# A nanobody against PTS galactitol transporter subunit IIB

The target was PTS galactitol transporter subunit IIB from a Candidatus Bathyarchaeota archaeon.

Target sequence: MRKNILVACGTAIATATIVAGKLKEFLKNHNIDANVIQCRFTEIDYYVKTLGRVDLIVTTAGFPERRDIPIVNGVPFISGIGREALEKKILEILKSH

Starting nanobody, numbered sequentially rather than by an antibody scheme: QVQLVESGGGLVQAGDSLRLSCAASGRTFNELVDGWFRQALGKEREFVAVILKSDGSTYYTDSVKGRFTISRDNAKNTVYLQMNSLKPEDTAVYYCARITIGVDEYGYYYLDKDYWGQGTQVTVSS

In silico complex, binder last:
């Protein structure tokens, strides 16, 4: 089943674009079929409602935990620091259904 | 404490090229991203081009892809934006920016500070 992933940021800066690009490359390399959608934090609930299901949220800033959707910090895609650990966590989340 | 100063703006004609420079003075620790942003009259500021410290990767807004190139000279602590095939739609104040990474008390990474230059006007007449 195709995954729906949101890449969210709190500002109008291009960090979501960077993370989305790195994430798409990673997903392709692991043969994971996903929609990667860039949005602002204020748009997350809109996309959850309109897509019906969001499998993962990747953020570039601190964001309160949600009980309904896994959230990971995507800054390692930008910095390169801790990137392997982030990638393993994403695989675990997406493989769990 | 870091200061960013843009230069190279001006009035040009459609099809011309310009090169913007952003010289950084002072120390920046934990640099993550350098970039160029622009704000046209009556519009919100938008990103134009960014370059990552970690691997040198570059990303561009769609409207400038293939025409603009961001680059960095670490020895001069300077970031450049080469703007080719300029269009009237590129008219804006161009700002350079630098974003740093921080680590909180729990070991989580976050975007710490953003530094902005004063802006340089680019005007492209038809």

All structures and binding effects were predicted from computer models, not measured.

## CDR2 and CDR3 against the target's helices

As a variant of the starting design, p.Tyr59Phe + p.Ile99Met + p.Tyr109Trp was predicted to be about as effective a binder. In CDR2, Phe59 kept the packing against target Ile18 and added target Lys22. In CDR3, Met99 reached target Thr15, while Trp109 still covered target Val75 and Ile81 but lost a backbone hydrogen bond to Asn73. Gains and losses may have cancelled, and the starting design remained the running best.

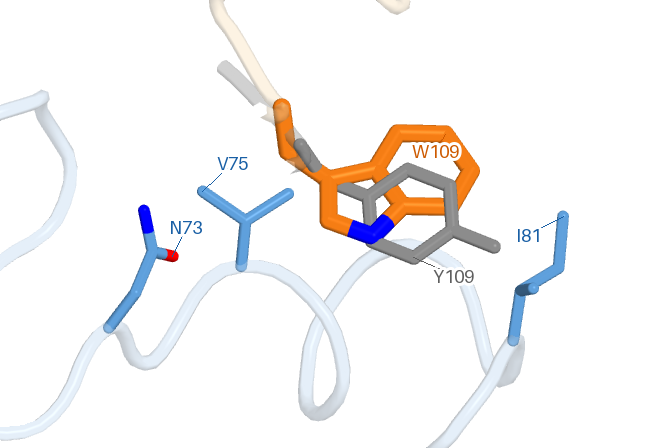
Binder p.Tyr109Trp is shown beside target Asn73, Val75 and Ile81, with the old side chain gray, the new one orange and target residues blue. Dashes in these pictures mark polar contacts in a single prediction; the text follows the consensus of the predictions, so the two can differ.

The p.Leu32Phe + p.Leu111Tyr mutant seemed, in the model, to bind less strongly than the running best. Leu32 in CDR1 had rested against target Ile78 and Ser79, and Leu111 in CDR3 against target Thr15. Aromatic rings may have been too bulky, but the mutant could not be placed reliably and was dropped.

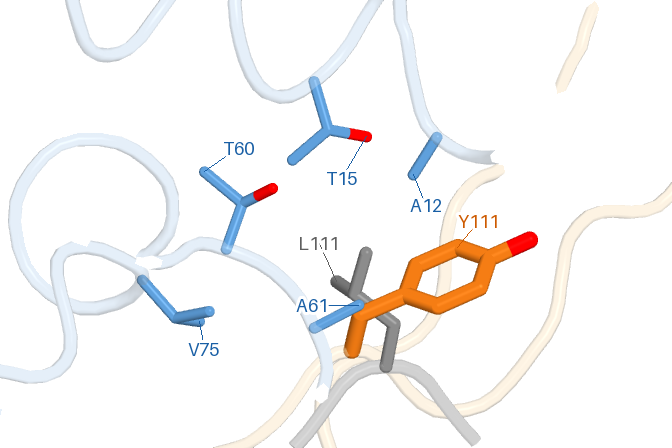
Binder p.Leu111Tyr is shown near target Thr15, Thr60 and Val75.

Against the target, p.Leu52Phe + p.Tyr109Leu was predicted to perform worse than the running best. Leu52 in CDR2 had bridged target Ile18 and Ile78, two hydrophobic helix residues, while Tyr109 had covered target Val75 and Ile81. No dependable binding arrangement emerged, and neither substitution was kept.

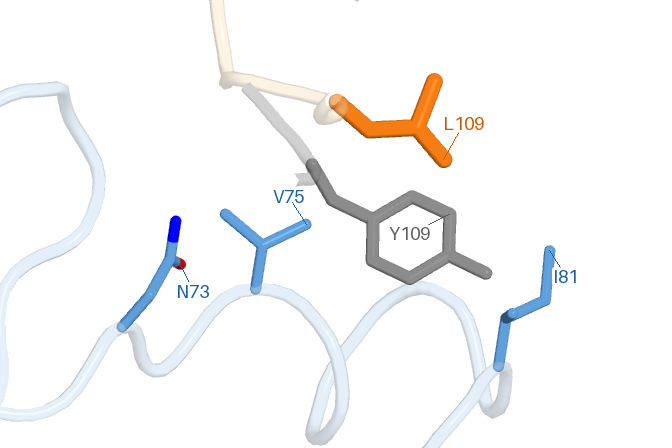
Binder p.Tyr109Leu is shown with target Asn73, Val75 and Ile81.

The complex with p.Leu52Met + p.Tyr109Leu was computed to be less tight than that of the running best. Flexible methionine did not rescue the pairing with Leu109, and the orientation was again uncertain. The shared Leu109 could have accounted for both results. This mutant was also discarded.

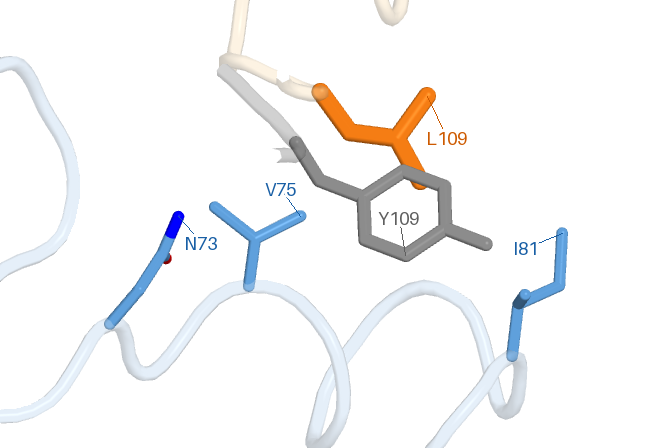
Target Asn73, Val75 and Ile81 are drawn around binder p.Tyr109Leu.

With p.Leu52Ile + p.Ile101Val, binding was expected to be poorer. Isoleucine moved the branch of residue 52 closer to the backbone, and valine shortened the CDR3 residue that had touched target Val75. Either might have loosened the hydrophobic fit, though the model was too uncertain to tell. The running best stood.

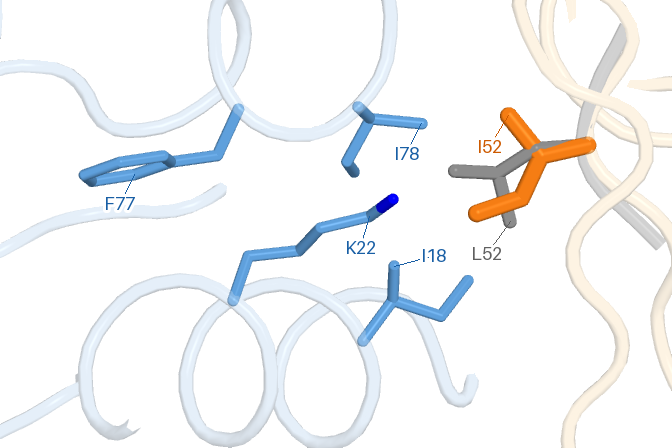
Binder p.Leu52Ile is shown among target Ile18, Lys22, Phe77 and Ile78.

As a variant of the running best, p.Asp55Tyr + p.Ile101Val was a weaker predicted binder. Asp55 in CDR2 had formed a salt bridge with target Lys22, which neutral tyrosine could not reproduce. With Val101 also present and no trustworthy structure, the cost of losing that charge was unresolved. Both substitutions were left behind.

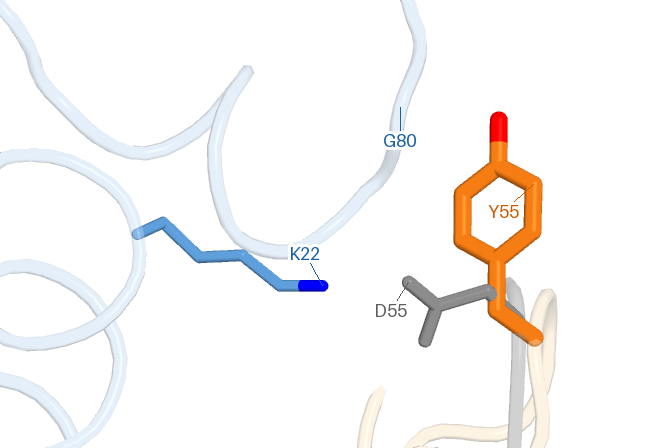
Binder p.Asp55Tyr, laid onto the earlier design's pose, is shown near target Lys22 and Gly80.

## CDR1 and CDR3 around target Thr15 and Asn73

The p.Val33Tyr + p.Tyr109Pro + p.Asp114Val mutant appeared to bind more strongly than the running best in the prediction. In CDR1, Tyr33 preserved valine's packing against target Ile18 and added a hydrogen bond to target Thr15, suiting a helix with both nonpolar and polar groups. Pro109 kept target Val75 but gave up Ile81 and, in this model, the bond to Asn73. Residue 114 in CDR3 made no consistent contact before or after. The new hydrogen bond and a stiffer loop were both plausible contributors, and this mutant became the running best.

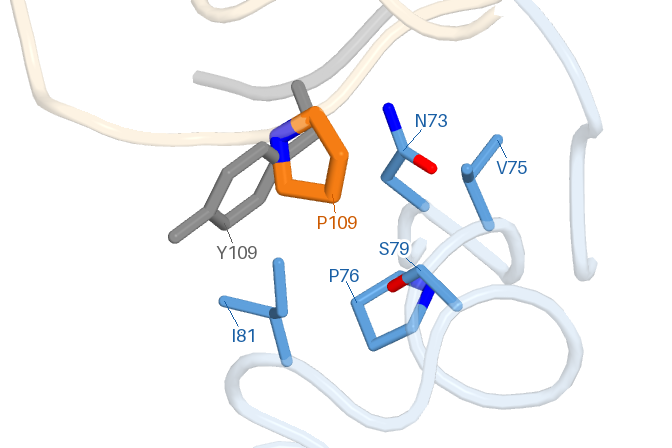
Binder p.Tyr109Pro is shown with target Asn73, Val75, Pro76 and Ile81.

Against the target, p.Leu52Trp + p.Leu111Tyr was computed to perform far worse than the running best. Large rings replaced the leucines that had met target Ile18, Ile78 and Thr15. Crowding was a possible cause, although the model settled on no clear complex. Both leucines stayed.

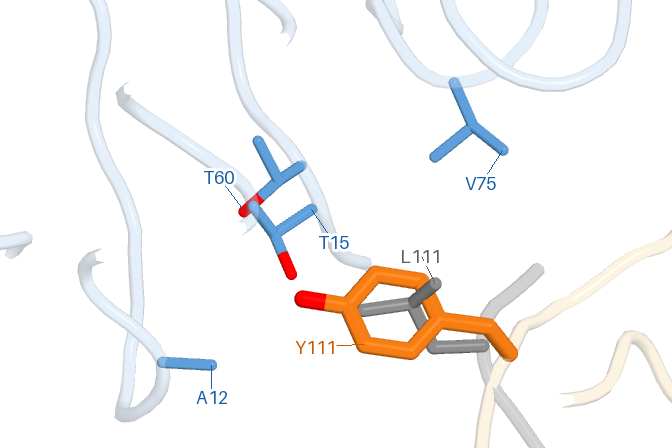
Binder p.Leu111Tyr, overlaid on the earlier design's pose, is shown near target Thr15, Thr60 and Val75.

The complex with p.Ile101Leu + p.Tyr108Glu was predicted to be much tighter than that of the running best. In CDR3, Tyr108 had made no lasting contact, whereas Glu108 hydrogen-bonded to target Asn73, whose amide suited a carboxylate partner. Leu101 only grazed target Val75, Ser79 and Ile81, and framework Phe47 gained contact with target Ile13. The new polar bond offered a likely explanation, though its effect was not isolated. Both substitutions were carried forward.

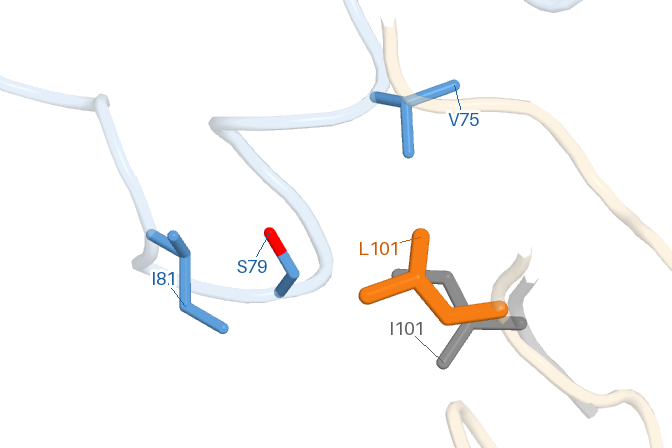
Binder p.Ile101Leu is shown beside target Val75, Ser79 and Ile81.

With p.Tyr33Thr + p.Leu52Tyr, binding was expected to be far poorer. Threonine was probably too short to span target Thr15 and Ile18 as Tyr33 had, and tyrosine brought bulk and polarity to Leu52's place between two target isoleucines. The mutant's position on the target remained unresolved, and it was set aside.

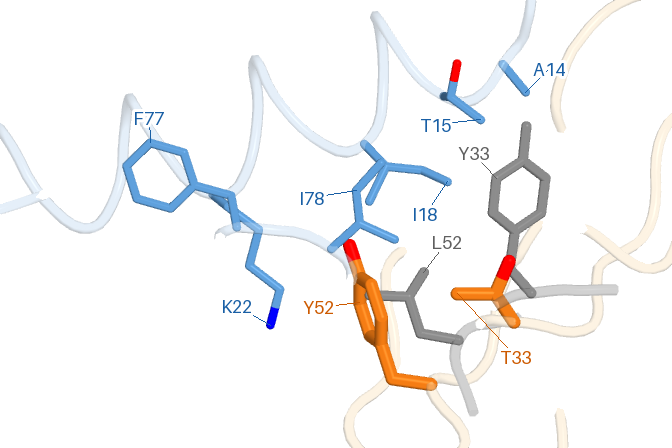
Binder p.Tyr33Thr + p.Leu52Tyr is shown with target Thr15, Ile18 and Ile78.

As a variant of the running best, p.Ser57Thr + p.Leu101Val was modelled as a weaker binder. Ser57 in CDR2 had hydrogen-bonded to target Lys22, which Thr57 merely brushed. The shorter Val101 no longer reached target Ile81, and binder Phe47 lost target Ile13. These losses apparently outweighed a new bond from binder Tyr33 to the backbone of target Thr15, and the running best was retained.

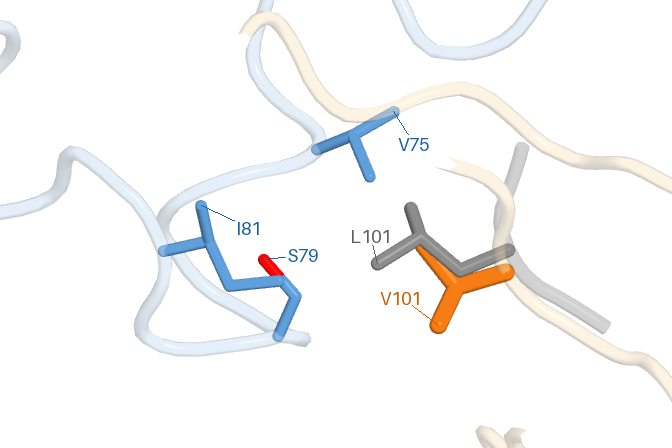
Binder p.Leu101Val is shown near target Val75, Ser79 and Ile81.

The p.Tyr33Leu + p.Pro109Tyr + p.Tyr110Arg mutant seemed, by computation, to bind less strongly than the running best. Leu33 lost the hydrogen bond to target Thr15 and only skimmed Ile18 and Ile78. Pro109 had by now acquired a backbone bond to target Asn73, which Tyr109 preserved while trading target Pro76 for Ile81. Arg110 in CDR3, like the tyrosine before it, scarcely met target Val75. The clearest loss lay at position 33, and none of the substitutions was adopted.

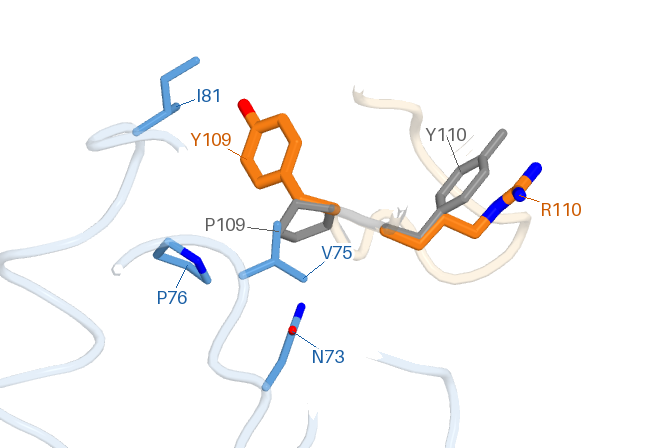
Binder p.Pro109Tyr + p.Tyr110Arg is shown with target Asn73, Val75, Pro76 and Ile81.

## The target's Ile13 and Ala61 loops and neighboring helices

Against the target, p.Tyr110Gln + p.Leu111Val was predicted to perform better than the running best. Gln110 packed against target Ala61, and Val111 shifted from target Thr15 to Ile13. Elsewhere, binder Tyr33 bonded to the backbone of target Thr15, Tyr59 reached target Gly21, and Glu108 reached target Gly62, although Phe47 lost target Ile13 and Pro109 lost target Pro76. The smaller side chains may have let CDR3 settle against the target's loops. This mutant became the running best.

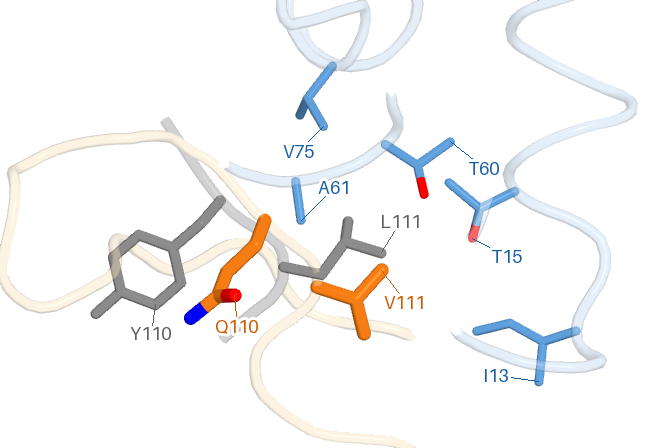
Binder p.Tyr110Gln + p.Leu111Val is shown among target Ile13, Thr15, Ala61 and Val75.

The complex with p.Leu32Ile + p.Tyr33Leu was computed to be much less tight than that of the running best. Ile32 retained leucine's contacts with target Ile78 and Ser79. Leu33, however, surrendered the hydrogen bonds to target Thr15 and the packing along Ala14 and Thr15, and made only glancing contact with Ile18 and Ile78. Binder Tyr59 also lost target Gly21. The evidence pointed mainly to position 33, and the mutant was rejected.

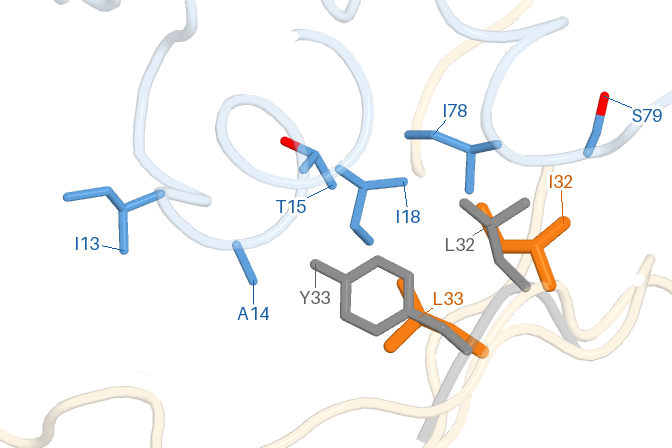
Binder p.Leu32Ile + p.Tyr33Leu is shown with target Ala14, Thr15, Ile18, Ile78 and Ser79.

With p.Tyr33Phe + p.Glu108Tyr + p.Gln110Tyr, binding was expected to be poorer. Phe33 packed against target Thr15, Ile18 and Ile78 but had no hydroxyl for hydrogen bonding. Tyr108 exchanged target Asn73 and Gly62 for Phe63, Tyr110 left target Ala61, and Tyr59 lost target Gly21. Aromatic packing apparently could not replace the polar contacts, and the running best was unchanged.

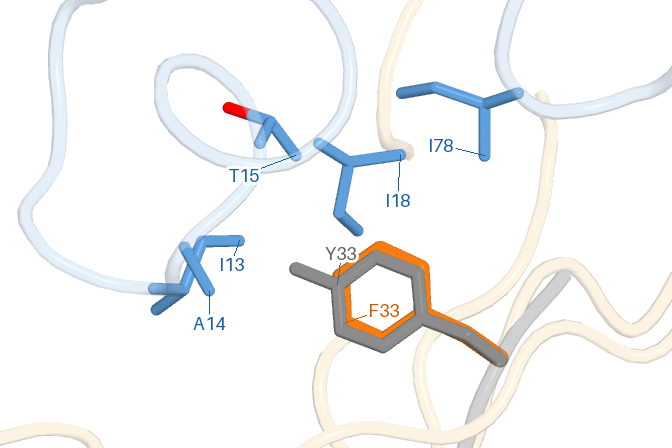
Binder p.Tyr33Phe is shown beside target Ala14, Thr15, Ile18 and Ile78.

As a variant of the running best, p.Tyr33Leu + p.Leu52Met was a far weaker predicted binder. Both original residues had packed against target Ile18, so changing them together may have undermined that shared contact. No convincing complex formed to test this idea, and the pair was dropped.

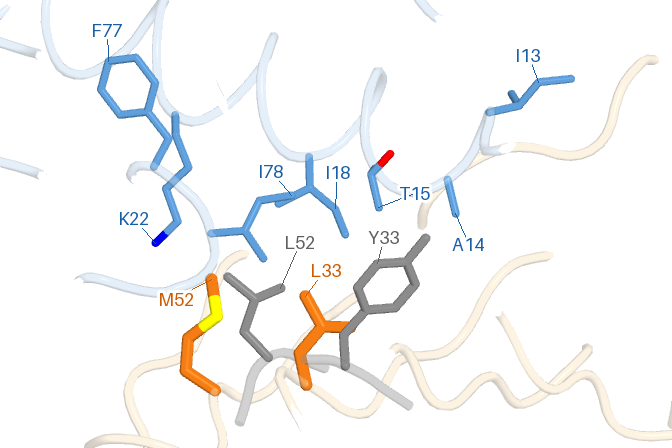
Binder p.Tyr33Leu + p.Leu52Met is shown around target Thr15, Ile18 and Ile78.

The p.Ser54Thr + p.Val111Asn mutant appeared, in the model, to bind much less strongly than the running best. Thr54 in CDR2 kept serine's hydrogen bond to the backbone of target Ile78 and also touched Ser79. Polar Asn111 left target Ile13 for Ala61, while binder Glu108 lost target Asn73 and Gly62, and Tyr59 lost target Gly21. New contacts from binder Leu101 to target Val75 and from binder Asp112 to target Thr15 did not compensate. Losing the hydrophobic contact at 111 may have displaced CDR3, and the mutant was not kept.

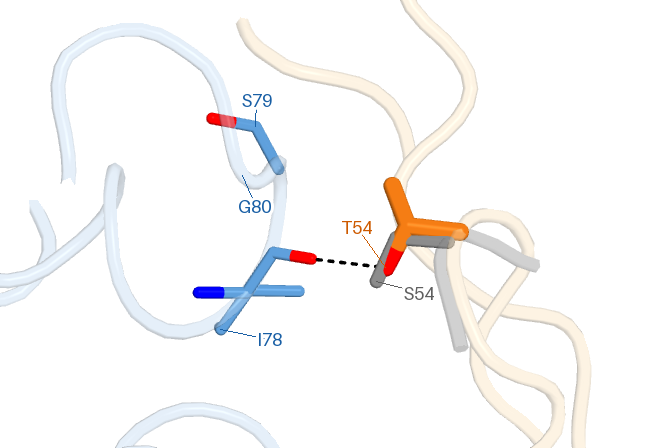
Binder p.Ser54Thr is shown with target Ile78, Ser79 and Gly80.

## The interface as a whole

The best design carried p.Val33Tyr + p.Ile101Leu + p.Tyr108Glu + p.Tyr109Pro + p.Tyr110Gln + p.Leu111Val + p.Asp114Val. It was predicted to bind far better than the starting nanobody, with a confidently modelled interface.

Final sequence: QVQLVESGGGLVQAGDSLRLSCAASGRTFNELYDGWFRQALGKEREFVAVILKSDGSTYYTDSVKGRFTISRDNAKNTVYLQMNSLKPEDTAVYYCARITLGVDEYGEPQVDKVYWGQGTQVTVSS

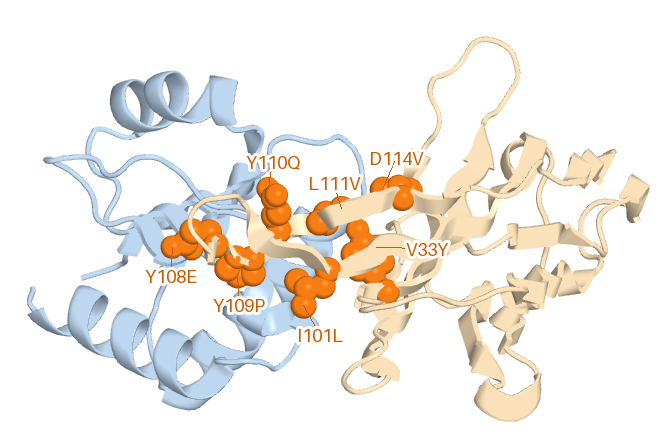
The final complex is shown with the target pale blue, the binder pale orange and the side chains that differ from the start as orange spheres.

The predictions favored a hydrophobic center around target Ile18 and Ile78, supplied by binder Leu32, Tyr33, Val50, Leu52 and Tyr59. Framework Phe37 met target Ile13, and Phe47 met target Ala14 and Thr17. Tyrosine suited position 33, combining a ring for packing with a hydroxyl for target Thr15. At the edge, the favored design offered acidic Asp55 and small, polar Ser57 to target Lys22, and Ser54 to the backbone of target Ile78. In CDR3, it used Glu108 and the Pro109 backbone for target Asn73, Gln110 for target Ala61, and small, hydrophobic Val111 for target Ile13.

The predictions disfavored replacing Leu52, Tyr33 or Glu108, shortening residue 101 to valine, and placing tyrosine or asparagine at 111. Because every mutant combined substitutions, these preferences remained inferences rather than isolated effects.